The target was the large ribosomal subunit protein uL13 from a Euryarchaeota archaeon.

Target sequence: MIVVDGSDAPMGRLASYVARQLLKGETVYVVNAEKMVISGDPDAVYERYKSRIDLKTHRNPIVNSPKYPRTVTGIFRRSVRGMLPRWRKRGRDALRRLRVWRGVPDEVKNVELVRPDFKLPRTYIRLGDLAKRLGGW

Starting design, an 81-residue minibinder: MSEDERYDAIEDFLHDNIGEEANEVIDLAEKGKLTEAKFIRFLSSVKKKDVANFLRRVYGLDLNASKEDLLKVIYKKLMKQ

The site on the target spanned helices bearing Thr73, Arg77, Arg78, Arg81, Arg92 and Arg96, a strand from Leu98 to Trp101, and loop residues including Pro66, Pro69, Thr71, Arg102 and Glu107. All structures and outcomes here were computed predictions rather than measurements, and real binding may differ.

## Design 1: D27E and R57N

Binder Asp27 formed a salt bridge with target Arg99, while binder Arg57 rested against target Pro66. After D27E and R57N, modelled binding fell below that of the starting design. The variant could not be placed reliably on the target, and neither mutation could be blamed individually. Both were dropped.

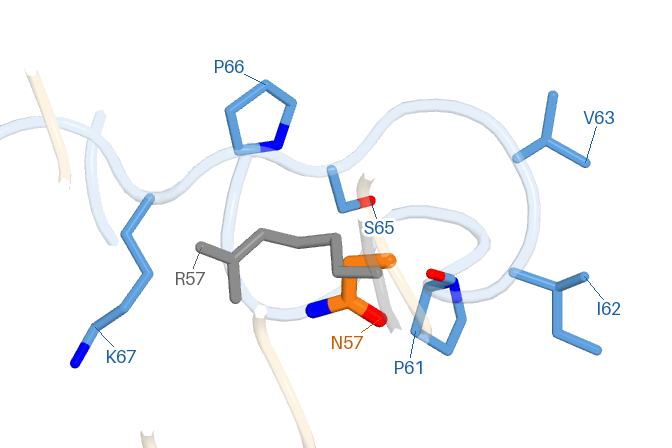
R57N near Ser65, Pro66 and Lys67, with the old side chain gray, the new one orange and target residues blue. The close-ups each come from a single predicted structure, whose polar contacts are dashed; a bond that most other predictions lack is treated as absent in the text.

## Design 2: E20I

E20I replaced a glutamate in the binder's second helix that lay against target Trp101 and Arg102, pairing with the arginine's charge. The predicted grip loosened sharply. No dependable complex emerged, possibly because isoleucine left Arg102 without an acidic partner.

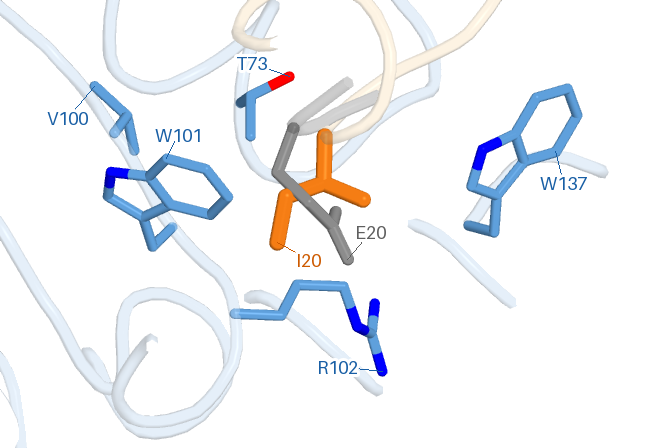
E20I beside target Trp101 and Arg102.

## Design 3: D27I

D27I put a hydrophobic side chain where binder Asp27 had paired with target Arg99. Predicted binding held about level, and the mutation was not kept. Ile27 still leaned on Arg99, suggesting that nonpolar contact could stand in for this salt bridge.

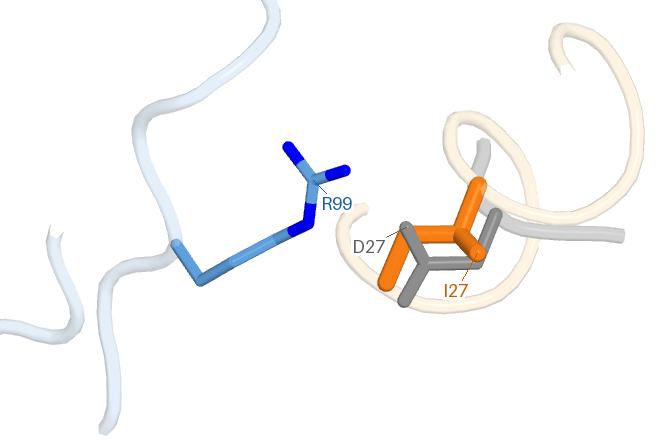
D27I next to target Arg99.

## Design 4: N23S

N23S shortened binder Asn23, a second-helix residue that sat against target Arg99 and Trp101 and hydrogen-bonded to the Val100 backbone. The starting design was predicted to remain much the better binder. The variant had no convincing placement; serine was probably too short to reproduce the amide's contacts with the strand.

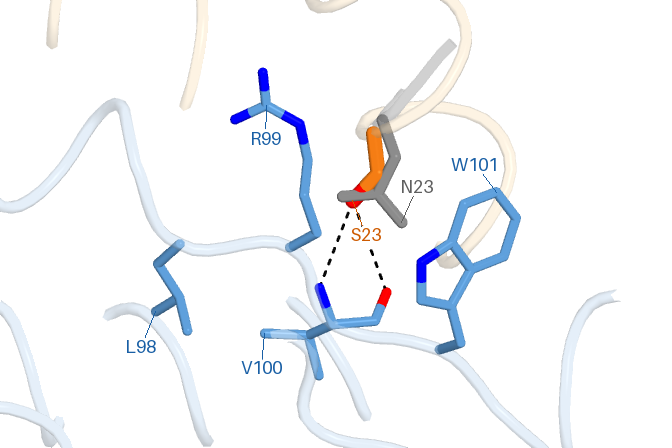
N23S alongside target Arg99, Val100 and Trp101.

## Design 5: D12K and E20A

D12K reversed the charge of a first-helix aspartate that formed salt bridges with target Arg77, Arg78 and Arg81, while E20A removed the acid facing target Arg102. Predicted affinity was greatly reduced, and the binding geometry became uncertain. Repulsion between lysine and the arginines was a plausible cause, but so was the lost charge at binder position 20.

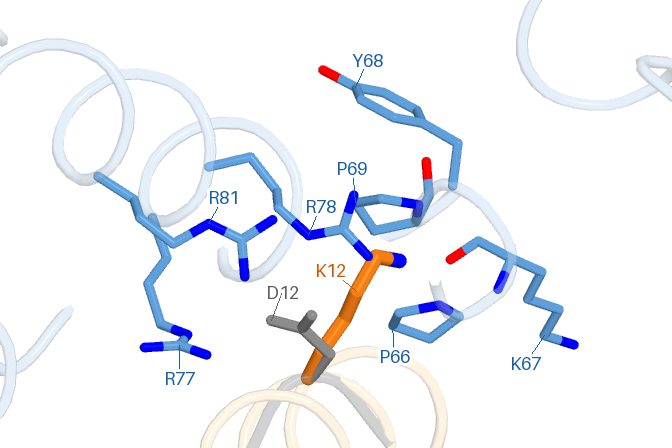
D12K near target Arg77, Arg78 and Arg81, with the variant superimposed on the earlier design's pose.

## Design 6: E20T

E20T substituted a small, neutral, polar residue for the binder glutamate at target Trp101 and Arg102. According to the model, binding moved downward. No trustworthy arrangement was found, and a hydroxyl seemed an inadequate replacement for the carboxylate.

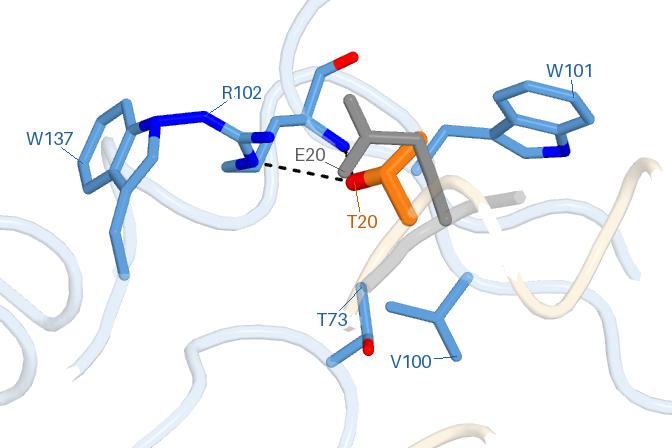
E20T with target Val100, Trp101 and Arg102.

## Design 7: D8Y

D8Y replaced a first-helix aspartate that paired with target Arg86. The computed grip neither tightened nor loosened appreciably, so Asp8 stayed. Tyr8 lay against target Arg92 and Arg96 and hydrogen-bonded to Asp93. Binder Glu11 switched its salt bridge from target Arg77 to Arg96, which also gained binder Glu30 as a partner but lost binder Tyr7. Binder His15 lost its bond to target Thr71. Gains and losses apparently cancelled.

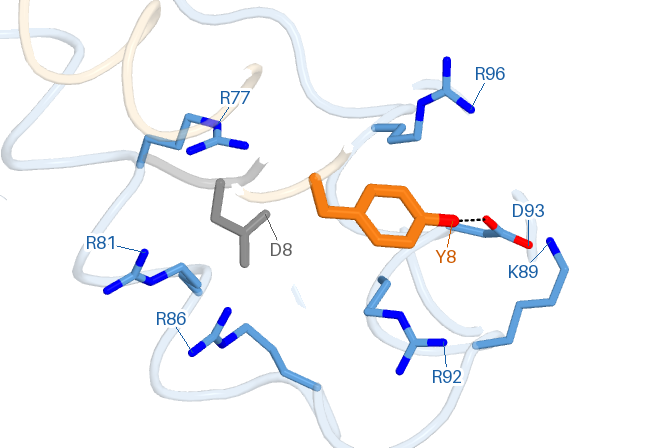
D8Y among target Arg86, Arg92, Asp93 and Arg96.

## Design 8: E11N

E11N removed the charge through which binder Glu11, in the first helix, paired with target Arg77. Binding was expected to hold roughly steady, and the starting design was retained. Asn11 only grazed Arg77, while binder Asp8 and Arg57 gained contact with target Arg92 and Ser65, respectively. The salt bridge appeared dispensable.

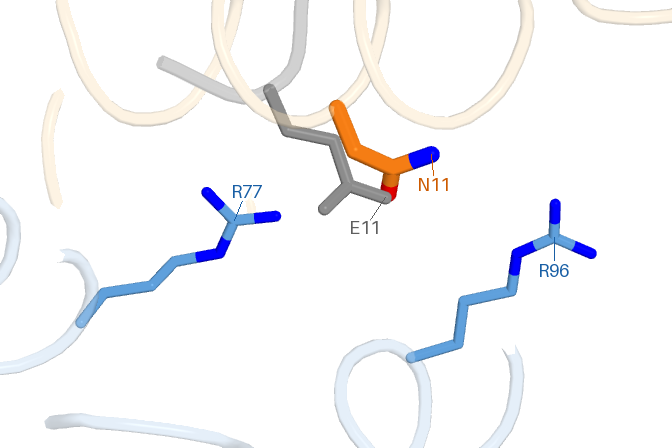
E11N near target Arg77 and Arg96.

## Design 9: H15Y and E24R

H15Y replaced a first-helix histidine that hydrogen-bonded to target Thr73, and through its backbone to Thr71, while touching Arg77. E24R changed a second-helix residue with no consistent target contact. The variant was predicted to outperform the starting design by a wide margin and became the best design so far.

Tyr15 made backbone hydrogen bonds to Thr71 and Thr73 and nestled against Thr73 and Arg77. Arg24 reached target Trp101 and formed a salt bridge with target Glu107. The larger ring and the new charge pair could each have helped, but their contributions were not separated.

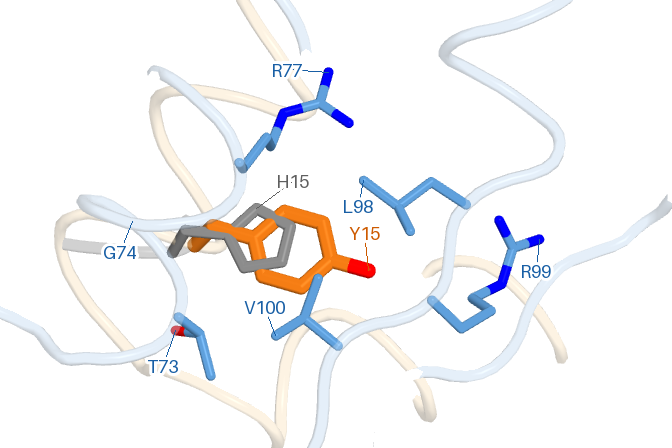
H15Y beside target Thr73, Gly74 and Arg77.

## Design 10: E20D

E20D shortened the binder acid facing target Trp101 and Arg102 by one carbon. Predicted affinity improved, and the mutation was carried forward. Asp20 preserved the packing and salt bridge and added a hydrogen bond to the Arg102 backbone. The shorter side chain probably positioned the same charge more favorably.

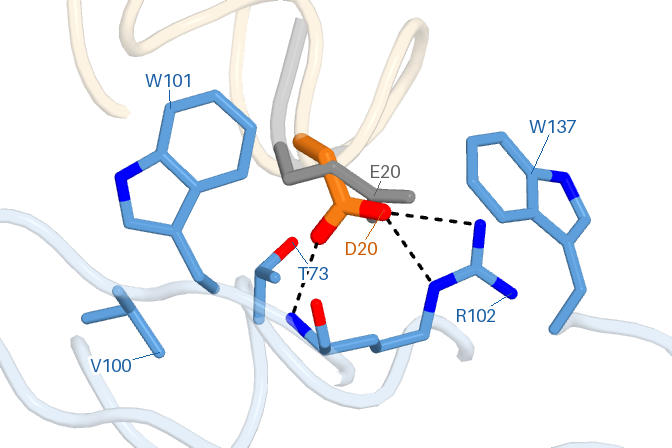
E20D next to target Trp101 and Arg102.

## Design 11: E11M

E11M exchanged the binder glutamate paired with target Arg77 for a flexible, nonpolar residue. Modelled binding moved upward from the best design so far, and the mutation was kept. Met11 scarcely brushed Arg77, so the contacts did not explain the gain.

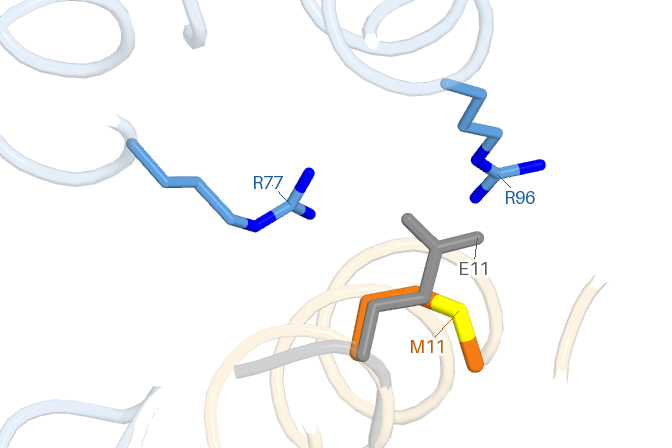
E11M with target Arg77 and Arg96.

## Design 12: Y15H and N23Y

Y15H restored histidine where the binder's tyrosine met target Thr71, Thr73 and Arg77, and N23Y replaced the asparagine bonded to the target's Val100 backbone. The predicted grip slackened greatly, leaving no credible complex. A smaller ring at position 15, extra bulk at 23, or both could have been responsible.

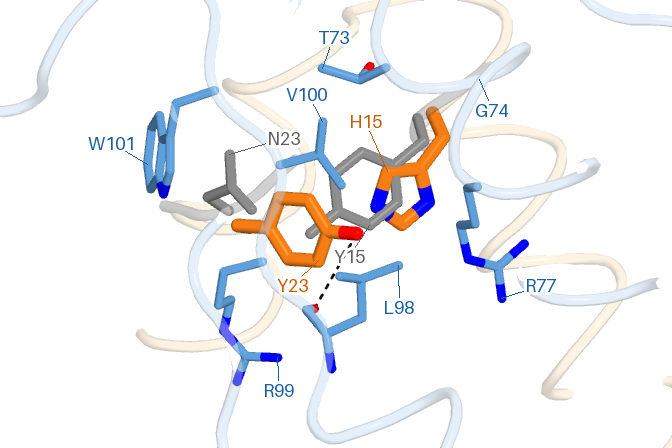
Y15H and N23Y near target Thr73, Arg77, Val100 and Trp101.

## Design 13: N23Y

N23Y alone altered the binder's contact with target Arg99, Val100 and Trp101, leaving binder Tyr15 in place. Computed binding worsened severely, again without a reliable placement. This mutation could therefore have accounted for the preceding loss by itself. With serine also faring badly, the strand seemed to require asparagine's particular size and hydrogen bonding.

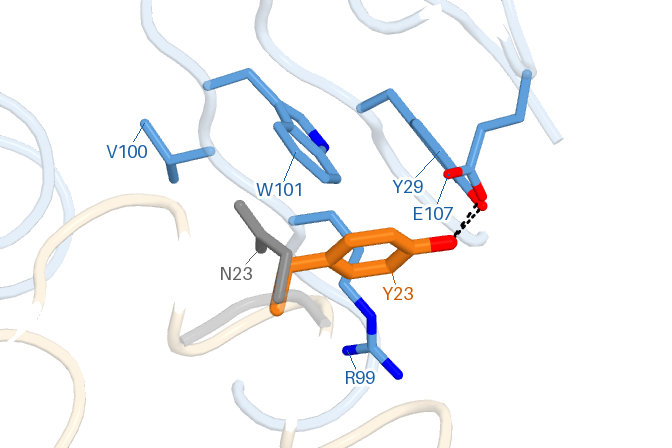
N23Y alongside target Arg99, Val100 and Trp101.

## Design 14: R57N

R57N shortened the fourth-helix arginine resting on target Pro66. The variant was predicted to roughly match the best design so far and was not adopted. Asn57 made only glancing contact with target Asn64, and binder Asp27 no longer sat near the like-charged target Glu107. The Pro66 contact seemed to matter little, which pointed toward D27E in design 1, although the surrounding sequence had since changed.

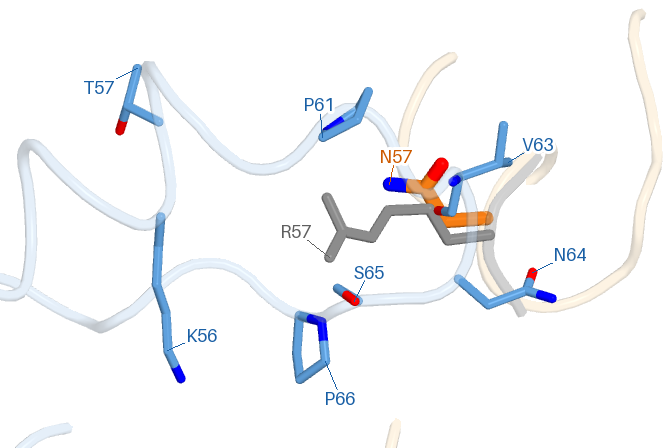
R57N near target Asn64, Ser65 and Pro66.

## Design 15: Y15D and I18Y

Y15D put an acid in place of the binder ring lying against target Thr73 and Arg77, and I18Y enlarged a first-helix residue that just reached target Trp137. Expected affinity dropped steeply. The complex was too uncertain to interpret; loss of the ring was a reasonable suspect, but I18Y could also have contributed.

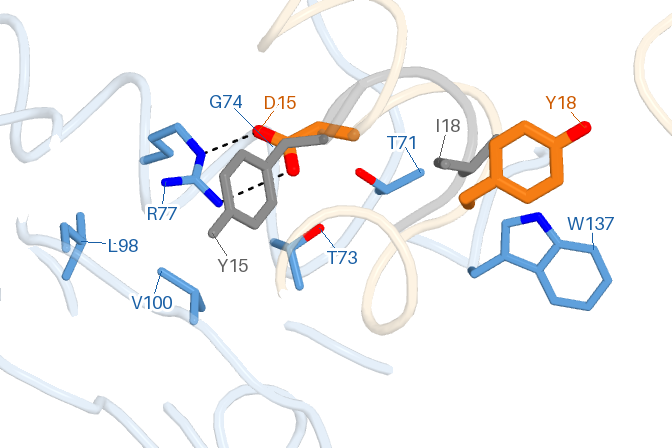
Y15D and I18Y among target Thr71, Thr73, Arg77 and Trp137.

## Design 16: Y15N

Y15N swapped the binder tyrosine at target Thr73 and Arg77 for a small amide. In the model, binding fell far below the best design so far. Asn15 kept the backbone hydrogen bonds and the Arg77 contact but no longer packed against Thr73. Binder Asp4 also lost its packing with target Arg92, and binder Asp20 its bond to the target's Arg102 backbone. The ring may thus have helped seat the wider interface.

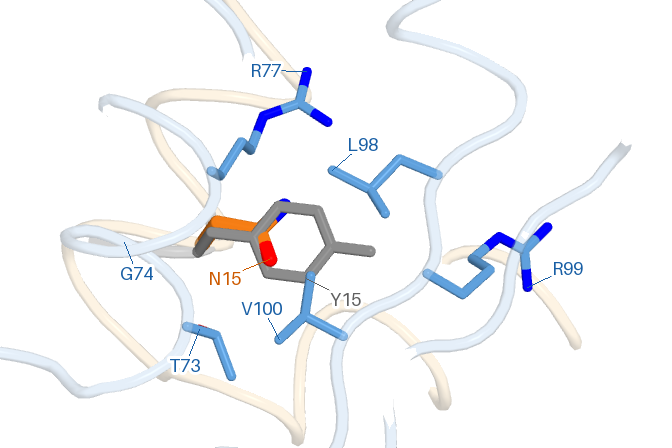
Y15N beside target Thr73, Gly74 and Arg77.

## Design 17: D16F and F54Y

D16F replaced a first-helix aspartate that touched target Pro69 and paired with Arg78, while F54Y changed a fourth-helix residue without lasting target contact. The modelled grip weakened greatly, and neither mutation was kept. Phe16 lay against target Lys67, Tyr68 and Pro69 but gave up the salt bridge. Binder Tyr15 lost its backbone bond to target Thr73, and binder Arg57 left target Pro66. Lost charge and added bulk at position 16 offered a likely explanation, though F54Y could not be excluded.

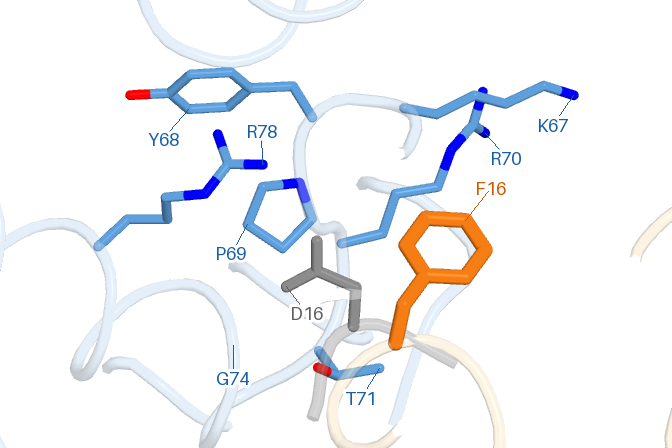
D16F near target Lys67, Tyr68, Pro69 and Arg78.

## The resulting design and the target's preferences

The best design overall was design 11, which carried E11M, H15Y, E20D and E24R. It had a confidently modelled interface and was predicted to bind far better than the start.

Final sequence: MSEDERYDAIMDFLYDNIGDEANRVIDLAEKGKLTEAKFIRFLSSVKKKDVANFLRRVYGLDLNASKEDLLKVIYKKLMKQ

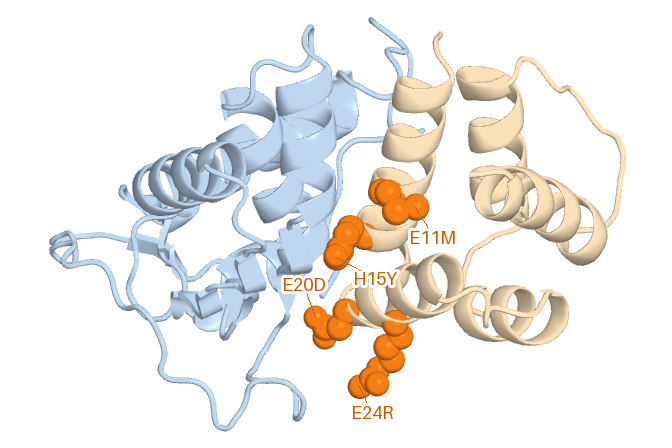
The whole final complex, with the target pale blue, the binder pale orange and side chains differing from the start as orange spheres.

The predictions favored a binder anchored by tyrosine at position 15 against target Thr73 and Arg77, a short acid at 20 meeting target Arg102, and asparagine at 23 bonding to the target's Val100 backbone. Binder Arg24 touched target Trp101, but it was never tested alone, and its salt bridge was absent from the final complex. Methionine was preferred at binder position 11 for unclear reasons.

Binder aspartates 12 and 16, facing the target's helical arginines, looked worth keeping, although each was changed only alongside another mutation. Binder positions 8, 27 and 57 each tolerated a substitution, so not every charge appeared essential. The predictions argued most clearly against small polar residues at 15, uncharged residues at 20, and either shrinking or enlarging Asn23.